# Binding the strand surface of a bacterial cupin

The surface covered by this binder is built around a run of β-strand, with a short helix and several loops beside it. It mixes nonpolar side chains, lysines and exposed backbone, and it belongs to a bacterial cupin type-2 domain-containing protein. The binder is a 74-residue miniprotein that meets it mainly with strands of its own.

Target sequence, which may be one domain of the protein: MSNQRIFDMELVKVESLEKAVKTPFYQTDSTGGSVWVIKPGQTLPKHYHHNSDDIWVILQGTGVFYPTPDTEVPFTKGQVIVSKKGECHGAKNTGTEDIVFVSIVAPVPSDYDPVTTN

Starting binder: GLNFETDEIGLAVIFIKGDKVSLTVKFISENNDMKEYKIDLKLSELINSNYEIIIDDMYEFDETIYISAFIKKK

This is the structural model for those sequences.
Amino acid sequence: MSNQRIFDMELVKVESLEKAVKTPFYQTDSTGGSVWVIKPGQTLPKHYHHNSDDIWVILQGTGVFYPTPDTEVPFTKGQVIVSKKGECHGAKNTGTEDIVFVSIVAPVPSDYDPVTTN
Amino acid sequence: GLNFETDEIGLAVIFIKGDKVSLTVKFISENNDMKEYKIDLKLSELINSNYEIIIDDMYEFDETIYISAFIKKK
């Protein structure tokens, strides 16, 4: 893939007025990294990875994290959130600035299983 | 057709609705120089391009498919 080893998240990130968006910036045989942007009021839908852990390093913003389909826990920049295989995870921006976080998935490839909620 | 004038791997965010594609591609050098392309094209033009889409993740909202991917010249 690319030989690049150093990534600036301000250069990598992409945002959308319509939906929370992620941009990938690396992938090895073992792990992959992406950056998410969630604008105020946007939601990263609740989902599972059954084959992979998902580690979030919160770089900017404040919101709520969904550790189960029915619960929420506040988070802010400087925190790390670990979602193991099969654990629900999602987020909503309840603040006034963009949420920006790095997501590392291990192992790759990951799967996507959306939570069906009422 | 698509031509980004580089053999570097691009970081791509792709929205697909019907036969319409909104493509954002970033090429970032080791010196942190960034080149960004925002292109609207038909799905057939993307499929028939000289570029390979290496899908990172894909999800759907309403009738739009979101794809995060790497893009490289075949």

In the starting model, binder strands 1 and 2 cover target V12 and V14 and their neighbors, while strand 3 reaches target L11. Strands 4 and 5 lie against the target stretch from K19 to Q27, and strand 4 also meets target S34, W36 and Y112.

All structures and binding effects here are computed, and none has been measured. Each variant is made from, and compared with, the best design so far, called the reference.

## The strand face and the neighboring helix

The first variant pairs L11I with F70R and is predicted to bind far more weakly. In the reference, binder L11 on strand 1 rests against target V12 and F25, and binder F70 on strand 5 covers target P24, F25, Y26 and Q27. The variant cannot be placed reliably on the target. A charged arginine plausibly suits this largely nonpolar patch poorly, but the two substitutions cannot be judged separately.

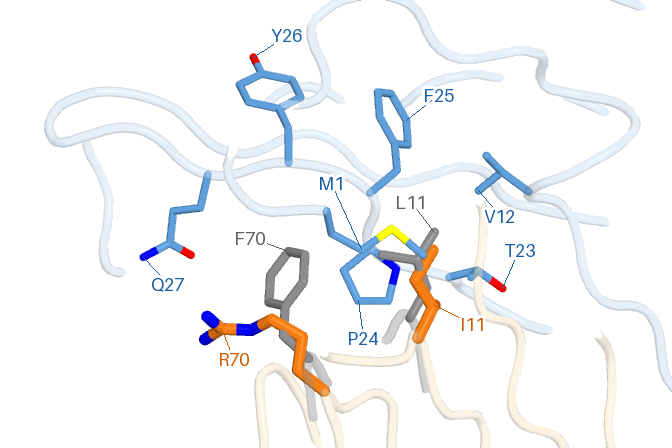
L11I and F70R near target V12 and P24 to Q27, with old side chains in gray, new ones in orange and target residues in blue. Each close-up shows one of several predicted models, with close polar atoms joined by dashes; a bond that most other predictions lack is treated as absent in the text.

N32G leaves predicted binding about the same. The asparagine on binder strand 3 leans on target L11 in the helix, which glycine hardly reaches. Meanwhile, the backbone of binder I28 gains a hydrogen bond to target Q4. The changes may offset each other or may both be minor, and the substitution is not kept.

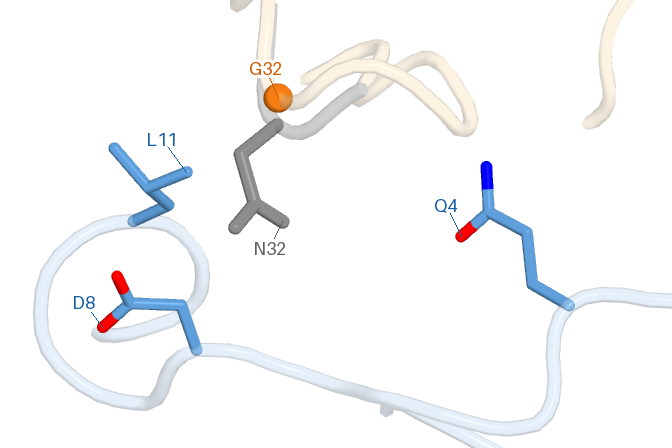
N32G beside target Q4, D8 and L11.

With D56N, the binder is predicted to bind more weakly. The aspartate on strand 4 touches target P24, hydrogen-bonds to target S34 and forms a salt bridge with target K22. Asparagine, similar in size but neutral, keeps everything except the salt bridge. So close a comparison suggests that the negative charge itself is useful.

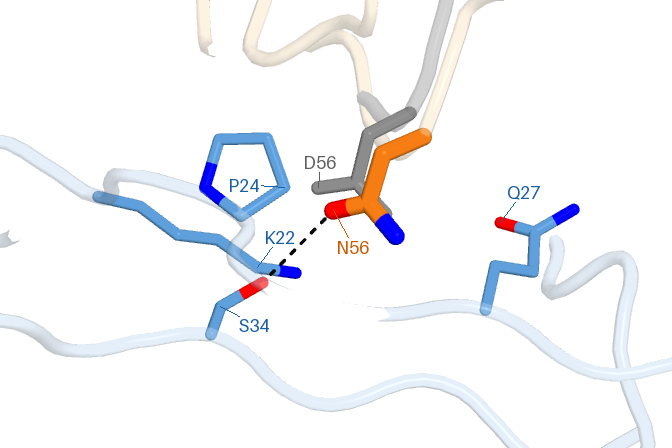
D56N among target K22, P24, Q27 and S34.

Combining Y66R and F70M gives a variant predicted to bind far more weakly. Both sit on strand 5, where the tyrosine lies against target K19 and the phenylalanine covers the patch around target F25. No dependable model of the new contacts emerges. Methionine is nonpolar but lacks a broad, rigid ring, which could matter, although the arginine may also contribute.

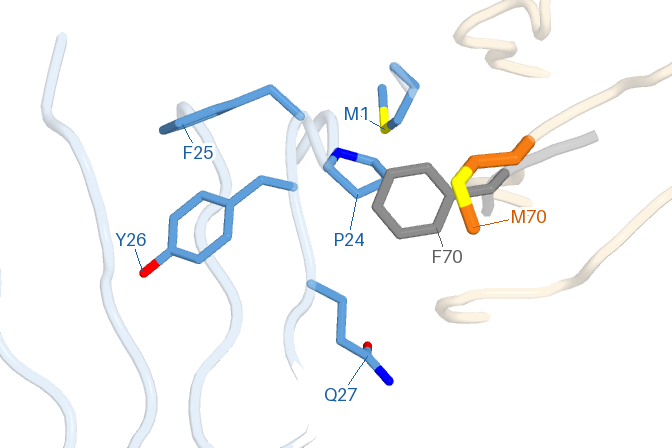
F70M near target P24, F25, Y26 and Q27.

A69E alone is predicted to make binding far weaker. This strand 5 alanine only grazes target P24, and the variant has no clear bound arrangement, so the contacts do not explain the loss. A larger, charged side chain might disturb the binder's own packing or the seating of the strand.

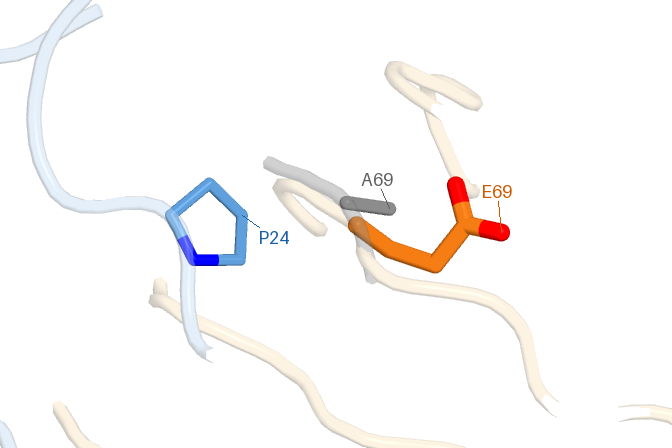
A69E beside target P24.

The variant carrying L11A and D56R is predicted to bind more weakly. Alanine at binder position 11 touches target P24 instead of V12 and F25. Arginine at 56 stays against target P24 and hydrogen-bonds to Q27, but the links to target K22 and S34 disappear. Binder S68 also exchanges its contact with target P24 for a hydrogen bond to the K22 backbone. The result agrees with D56N in suggesting a need for negative charge, though the lost leucine packing may share the blame.

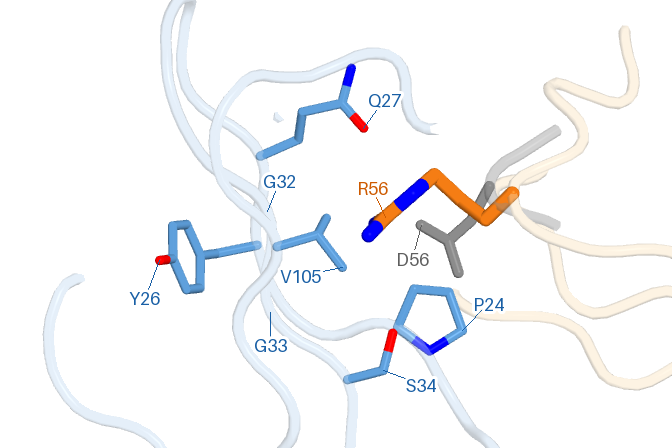
D56R with target P24, Y26, Q27 and S34.

## The loop around target K19

E30V together with Y66R makes little difference to predicted binding. In a binder loop, E30 skims target N3 and Q4, whereas V30 makes a backbone hydrogen bond to Q4. Arginine at 66 keeps the tyrosine's contact with target K19 but brings like charges together. Unless E30V masks a large penalty, Y66R is tolerated, which points toward F70M as the main problem in the earlier pair. The starting design remains the reference.

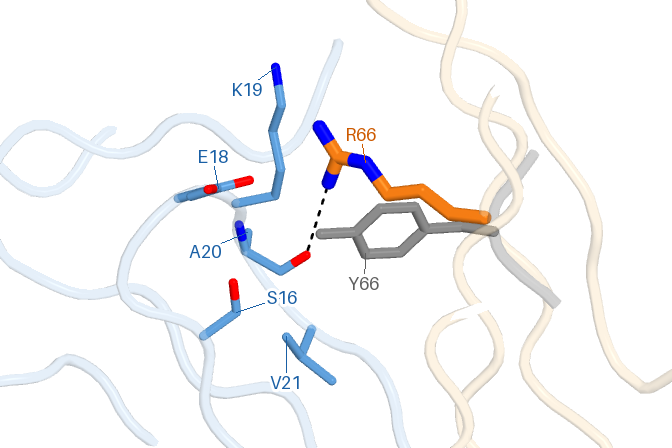
Y66R near target S16 and E18 to V21.

F61D is predicted to bind more tightly. The phenylalanine on strand 4 simply rests against target K19, while aspartate forms a salt bridge with it. A lysine offers both a hydrocarbon stem and a charged tip, and from this position pairing with the tip appears more rewarding. This variant becomes the reference.

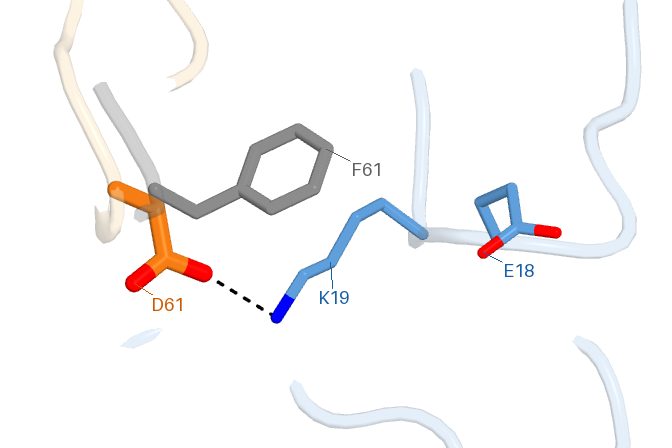
F61D beside target E18 and K19.

Adding Y66Q tightens predicted binding further. Where tyrosine lies against target K19, glutamine hydrogen-bonds to the backbone of target A20 and K22. Its amide can both donate and accept hydrogen bonds, a likely match for exposed main chain. Elsewhere, binder Y59, D61 and T64 gain contacts with target W36, P45 and K19, respectively, while binder F15 loses touch with target S16. Y66Q is carried forward with F61D.

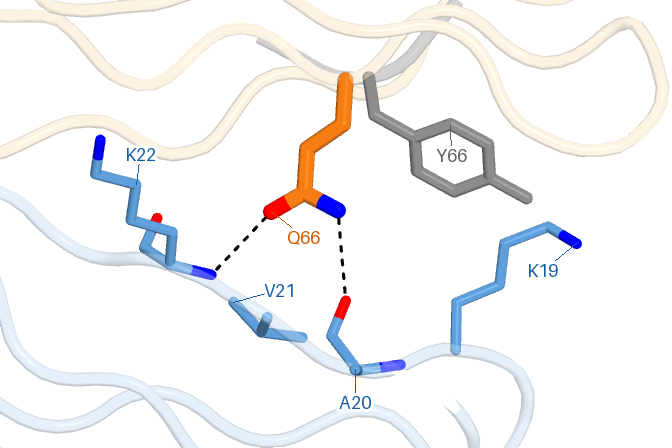
Y66Q along target K19, A20, V21 and K22.

## The central strand and its flanks

F70G is predicted to bind far more weakly. Glycine removes the whole side chain that covers target P24 through Q27, and the binder no longer settles convincingly on the target. This variant isolates position 70 and supports the inference that its ring is an anchor. Glycine's flexibility may also loosen strand 5.

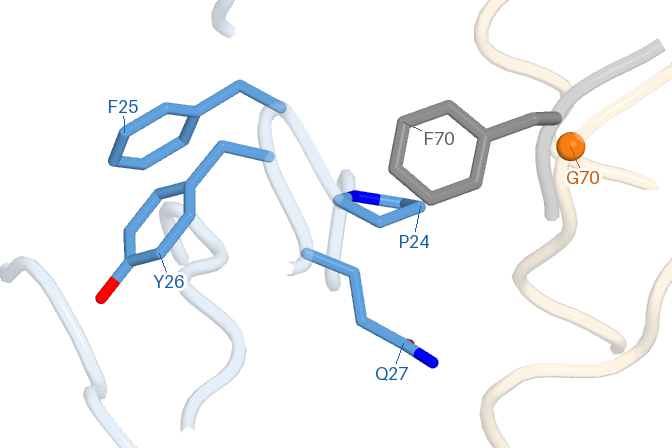
F70G at target P24, F25, Y26 and Q27.

Predicted binding is essentially unchanged by M34V. On strand 3, valine makes fuller contact with target L11 than the methionine's glancing touch. As with N32G, altering how this strand meets the helix seems to matter little, and the reference keeps M34.

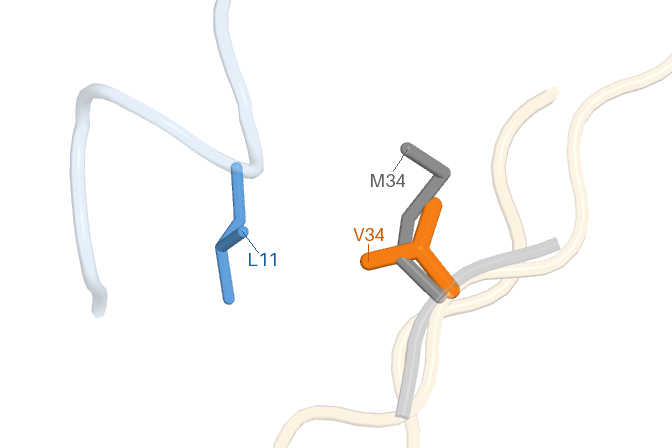
M34V beside target L11.

With D57Y and F70N together, the binder is predicted to bind far more weakly. In the reference, D57 on strand 4 lies against target K22 and forms a salt bridge with it, while F70 covers the patch around target F25. The substitutions remove both that charge and that ring, and the resulting complex is too uncertain to read. Losing F70 could be enough, so the cost of D57Y remains unknown.

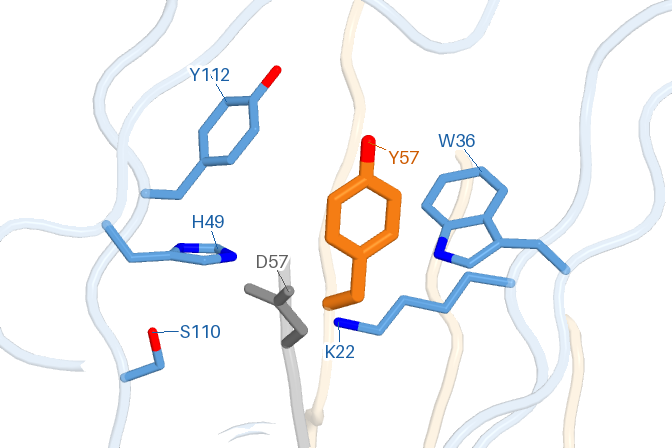
D57Y among target K22, W36, H49, S110 and Y112.

V13S weakens predicted binding. The valine on strand 1 nestles among target V14, V21 and T23. Serine instead hydrogen-bonds to target T23 and the K22 backbone. Nearby contacts shift too: binder Y59 gains a hydrogen bond to that backbone as binder Q66 loses one. The new bonds apparently fail to repay the lost nonpolar packing, perhaps because polar groups must give up water to form them.

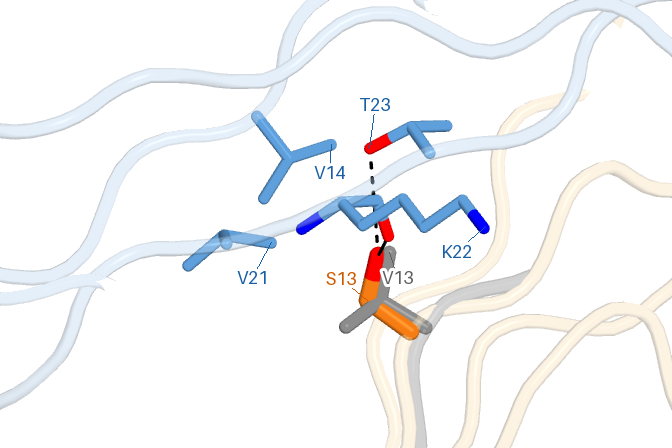
V13S among target V14, V21, K22 and T23.

The pair Q66F and F70W is predicted to bind more weakly. Phenylalanine at 66 rests on target K19 and cannot make glutamine's hydrogen bonds to the target backbone. Tryptophan at 70 still covers target P24, F25 and Y26 but misses Q27, and binder L11 shifts from target F25 to T23. Unlike the earlier variants at 70, this one retains a defined interface, consistent with a preference for an aromatic ring. Either substitution could account for the loss, and neither is kept.

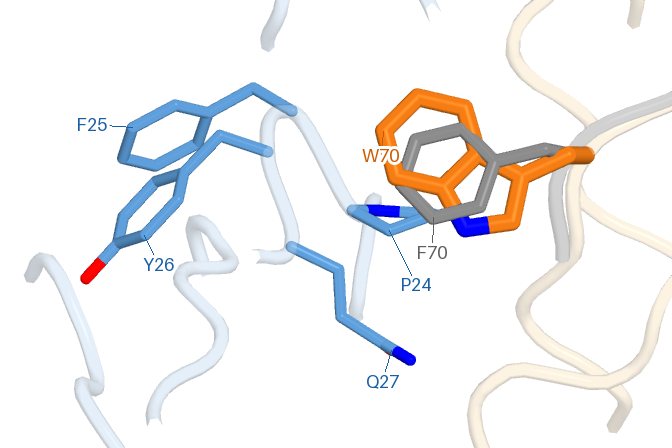
F70W against target P24, F25, Y26 and Q27.

## The surface from target Y112 to K19

D57E is predicted to bind more tightly. Glutamate preserves the contact and salt bridge with target K22 and, being one methylene longer, also reaches target Y112. Some contacts lapse: binder D56 with target S34, binder Y59 with target W36, and binder D61 with target P45. Extra reach with the same charge seems to outweigh these losses, and D57E joins the reference.

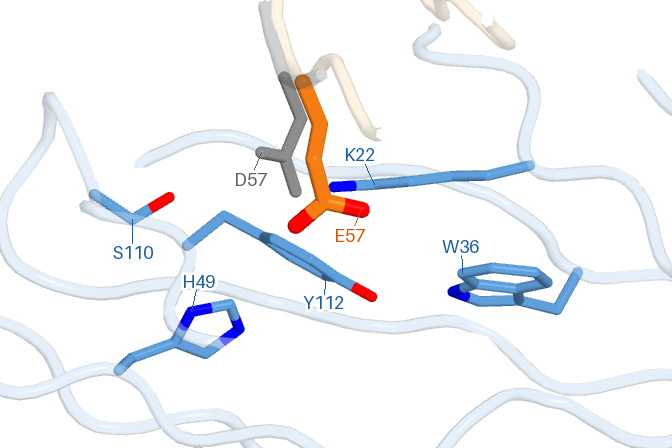
D57E among target K22, W36, H49, S110 and Y112.

Next along strand 4, M58I gives weaker predicted binding. Both methionine and isoleucine scarcely touch target Y112. Binder Y59 actually gains contacts with target K22 and W36, and binder Q66 gains a hydrogen bond to the K22 backbone. The contacts therefore do not explain the result, and M58 stays.

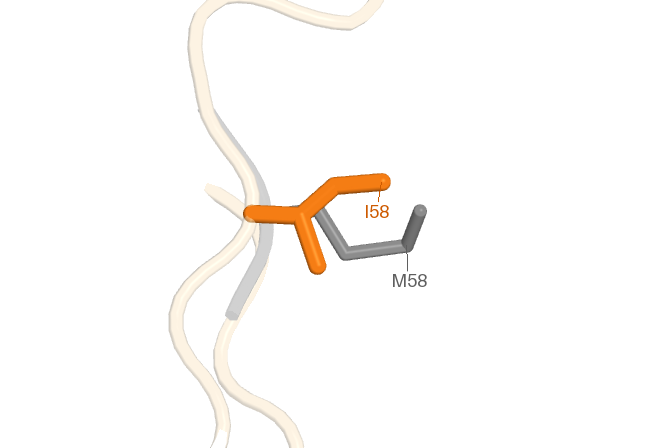
M58I, with no target residue close enough to be drawn.

A variant with Y59F and T64I is predicted to bind more tightly. On strand 4, the reference tyrosine touches target Y112, whereas phenylalanine, lacking the hydroxyl, meets both W36 and Y112. On strand 5, threonine has no consistent target contact and isoleucine just brushes target E18 and K19. Binder F15 also gains contacts with target S16 and V21, and binder D56 recovers its hydrogen bond to target S34. Better aromatic packing is a plausible reason, but isoleucine could help support its strand, and neither substitution is tested alone. Both are carried forward.

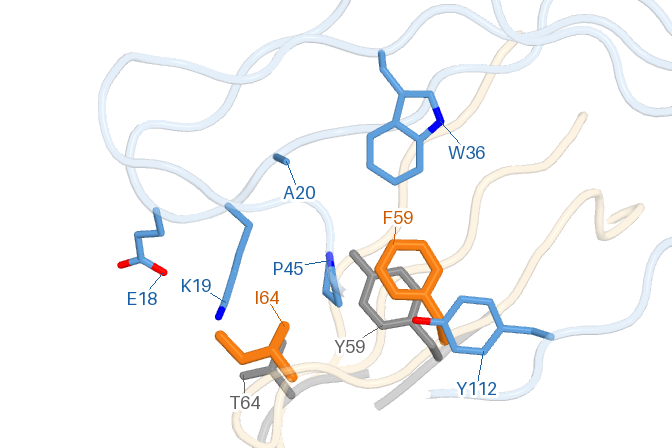
Y59F and T64I with target E18, K19, W36 and Y112.

Restoring two starting residues through D61F and Q66Y is predicted to make binding far weaker. Binder position 61 loses its salt bridge with target K19 and its contact with P45, and phenylalanine finds no lasting partner. Position 66 trades hydrogen bonds to the backbone of target A20 and K22 for contact with K19. Binder F15, E57 and F59 also lose packing against target V21, K22 and W36, respectively. The result agrees with the separate gains from F61D and Y66Q, and the reference stands.

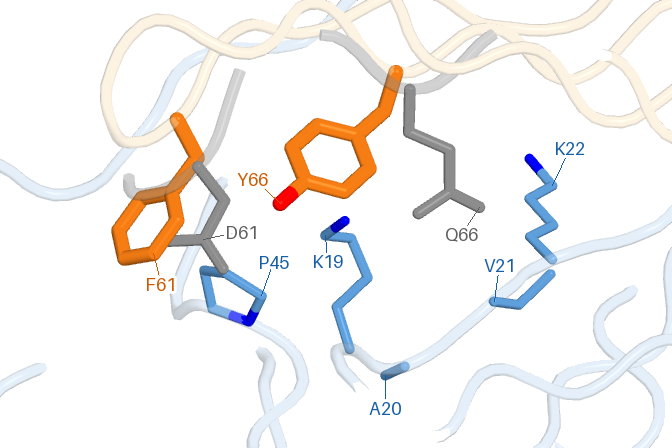
D61F and Q66Y near target K19 to K22 and P45.

## The whole interface

The best design carries D57E, Y59F, F61D, T64I and Y66Q. It is predicted to bind far more tightly than the starting binder, and its interface is modelled with confidence.

Final binder: GLNFETDEIGLAVIFIKGDKVSLTVKFISENNDMKEYKIDLKLSELINSNYEIIIDEMFEDDEIIQISAFIKKK

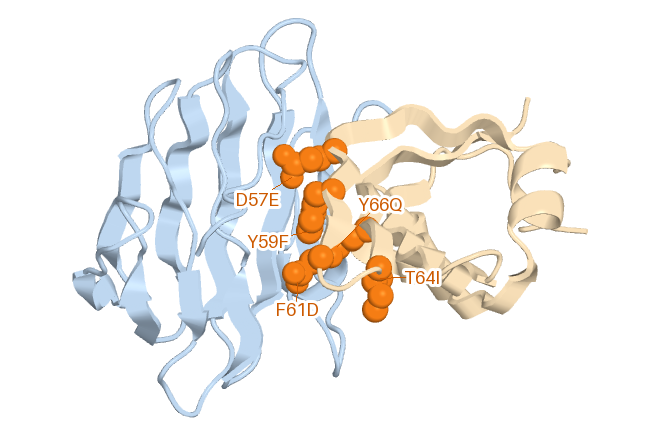
The final complex, with the target in pale blue, the binder in pale orange and side chains that differ from the start as orange spheres.

The predictions favor acidic side chains facing the target's lysines: aspartate at binder position 61 for K19, and aspartate at 56 with glutamate at 57 for K22. At binder position 66 they favor glutamine, which can hydrogen-bond to the target backbone, over an aromatic ring.

Alongside these polar contacts, they favor nonpolar packing. Phenylalanine at binder position 70 covers target P24 through Q27, and valine at 13 fits among target V14, V21 and T23. Phenylalanine at 59, facing target W36 and Y112, is favored in combination with isoleucine at 64. Leucine at binder position 11 seems worth retaining, though it is only ever changed alongside another residue.

Binder positions 30, 32 and 34 appear tolerant of the substitutions tried. The predictions argue against replacing binder F70, neutralizing or reversing the charge at 56, or putting serine at 13. They also disfavor glutamate at 69 and isoleucine at 58, even though the residues these replace hardly touch the target.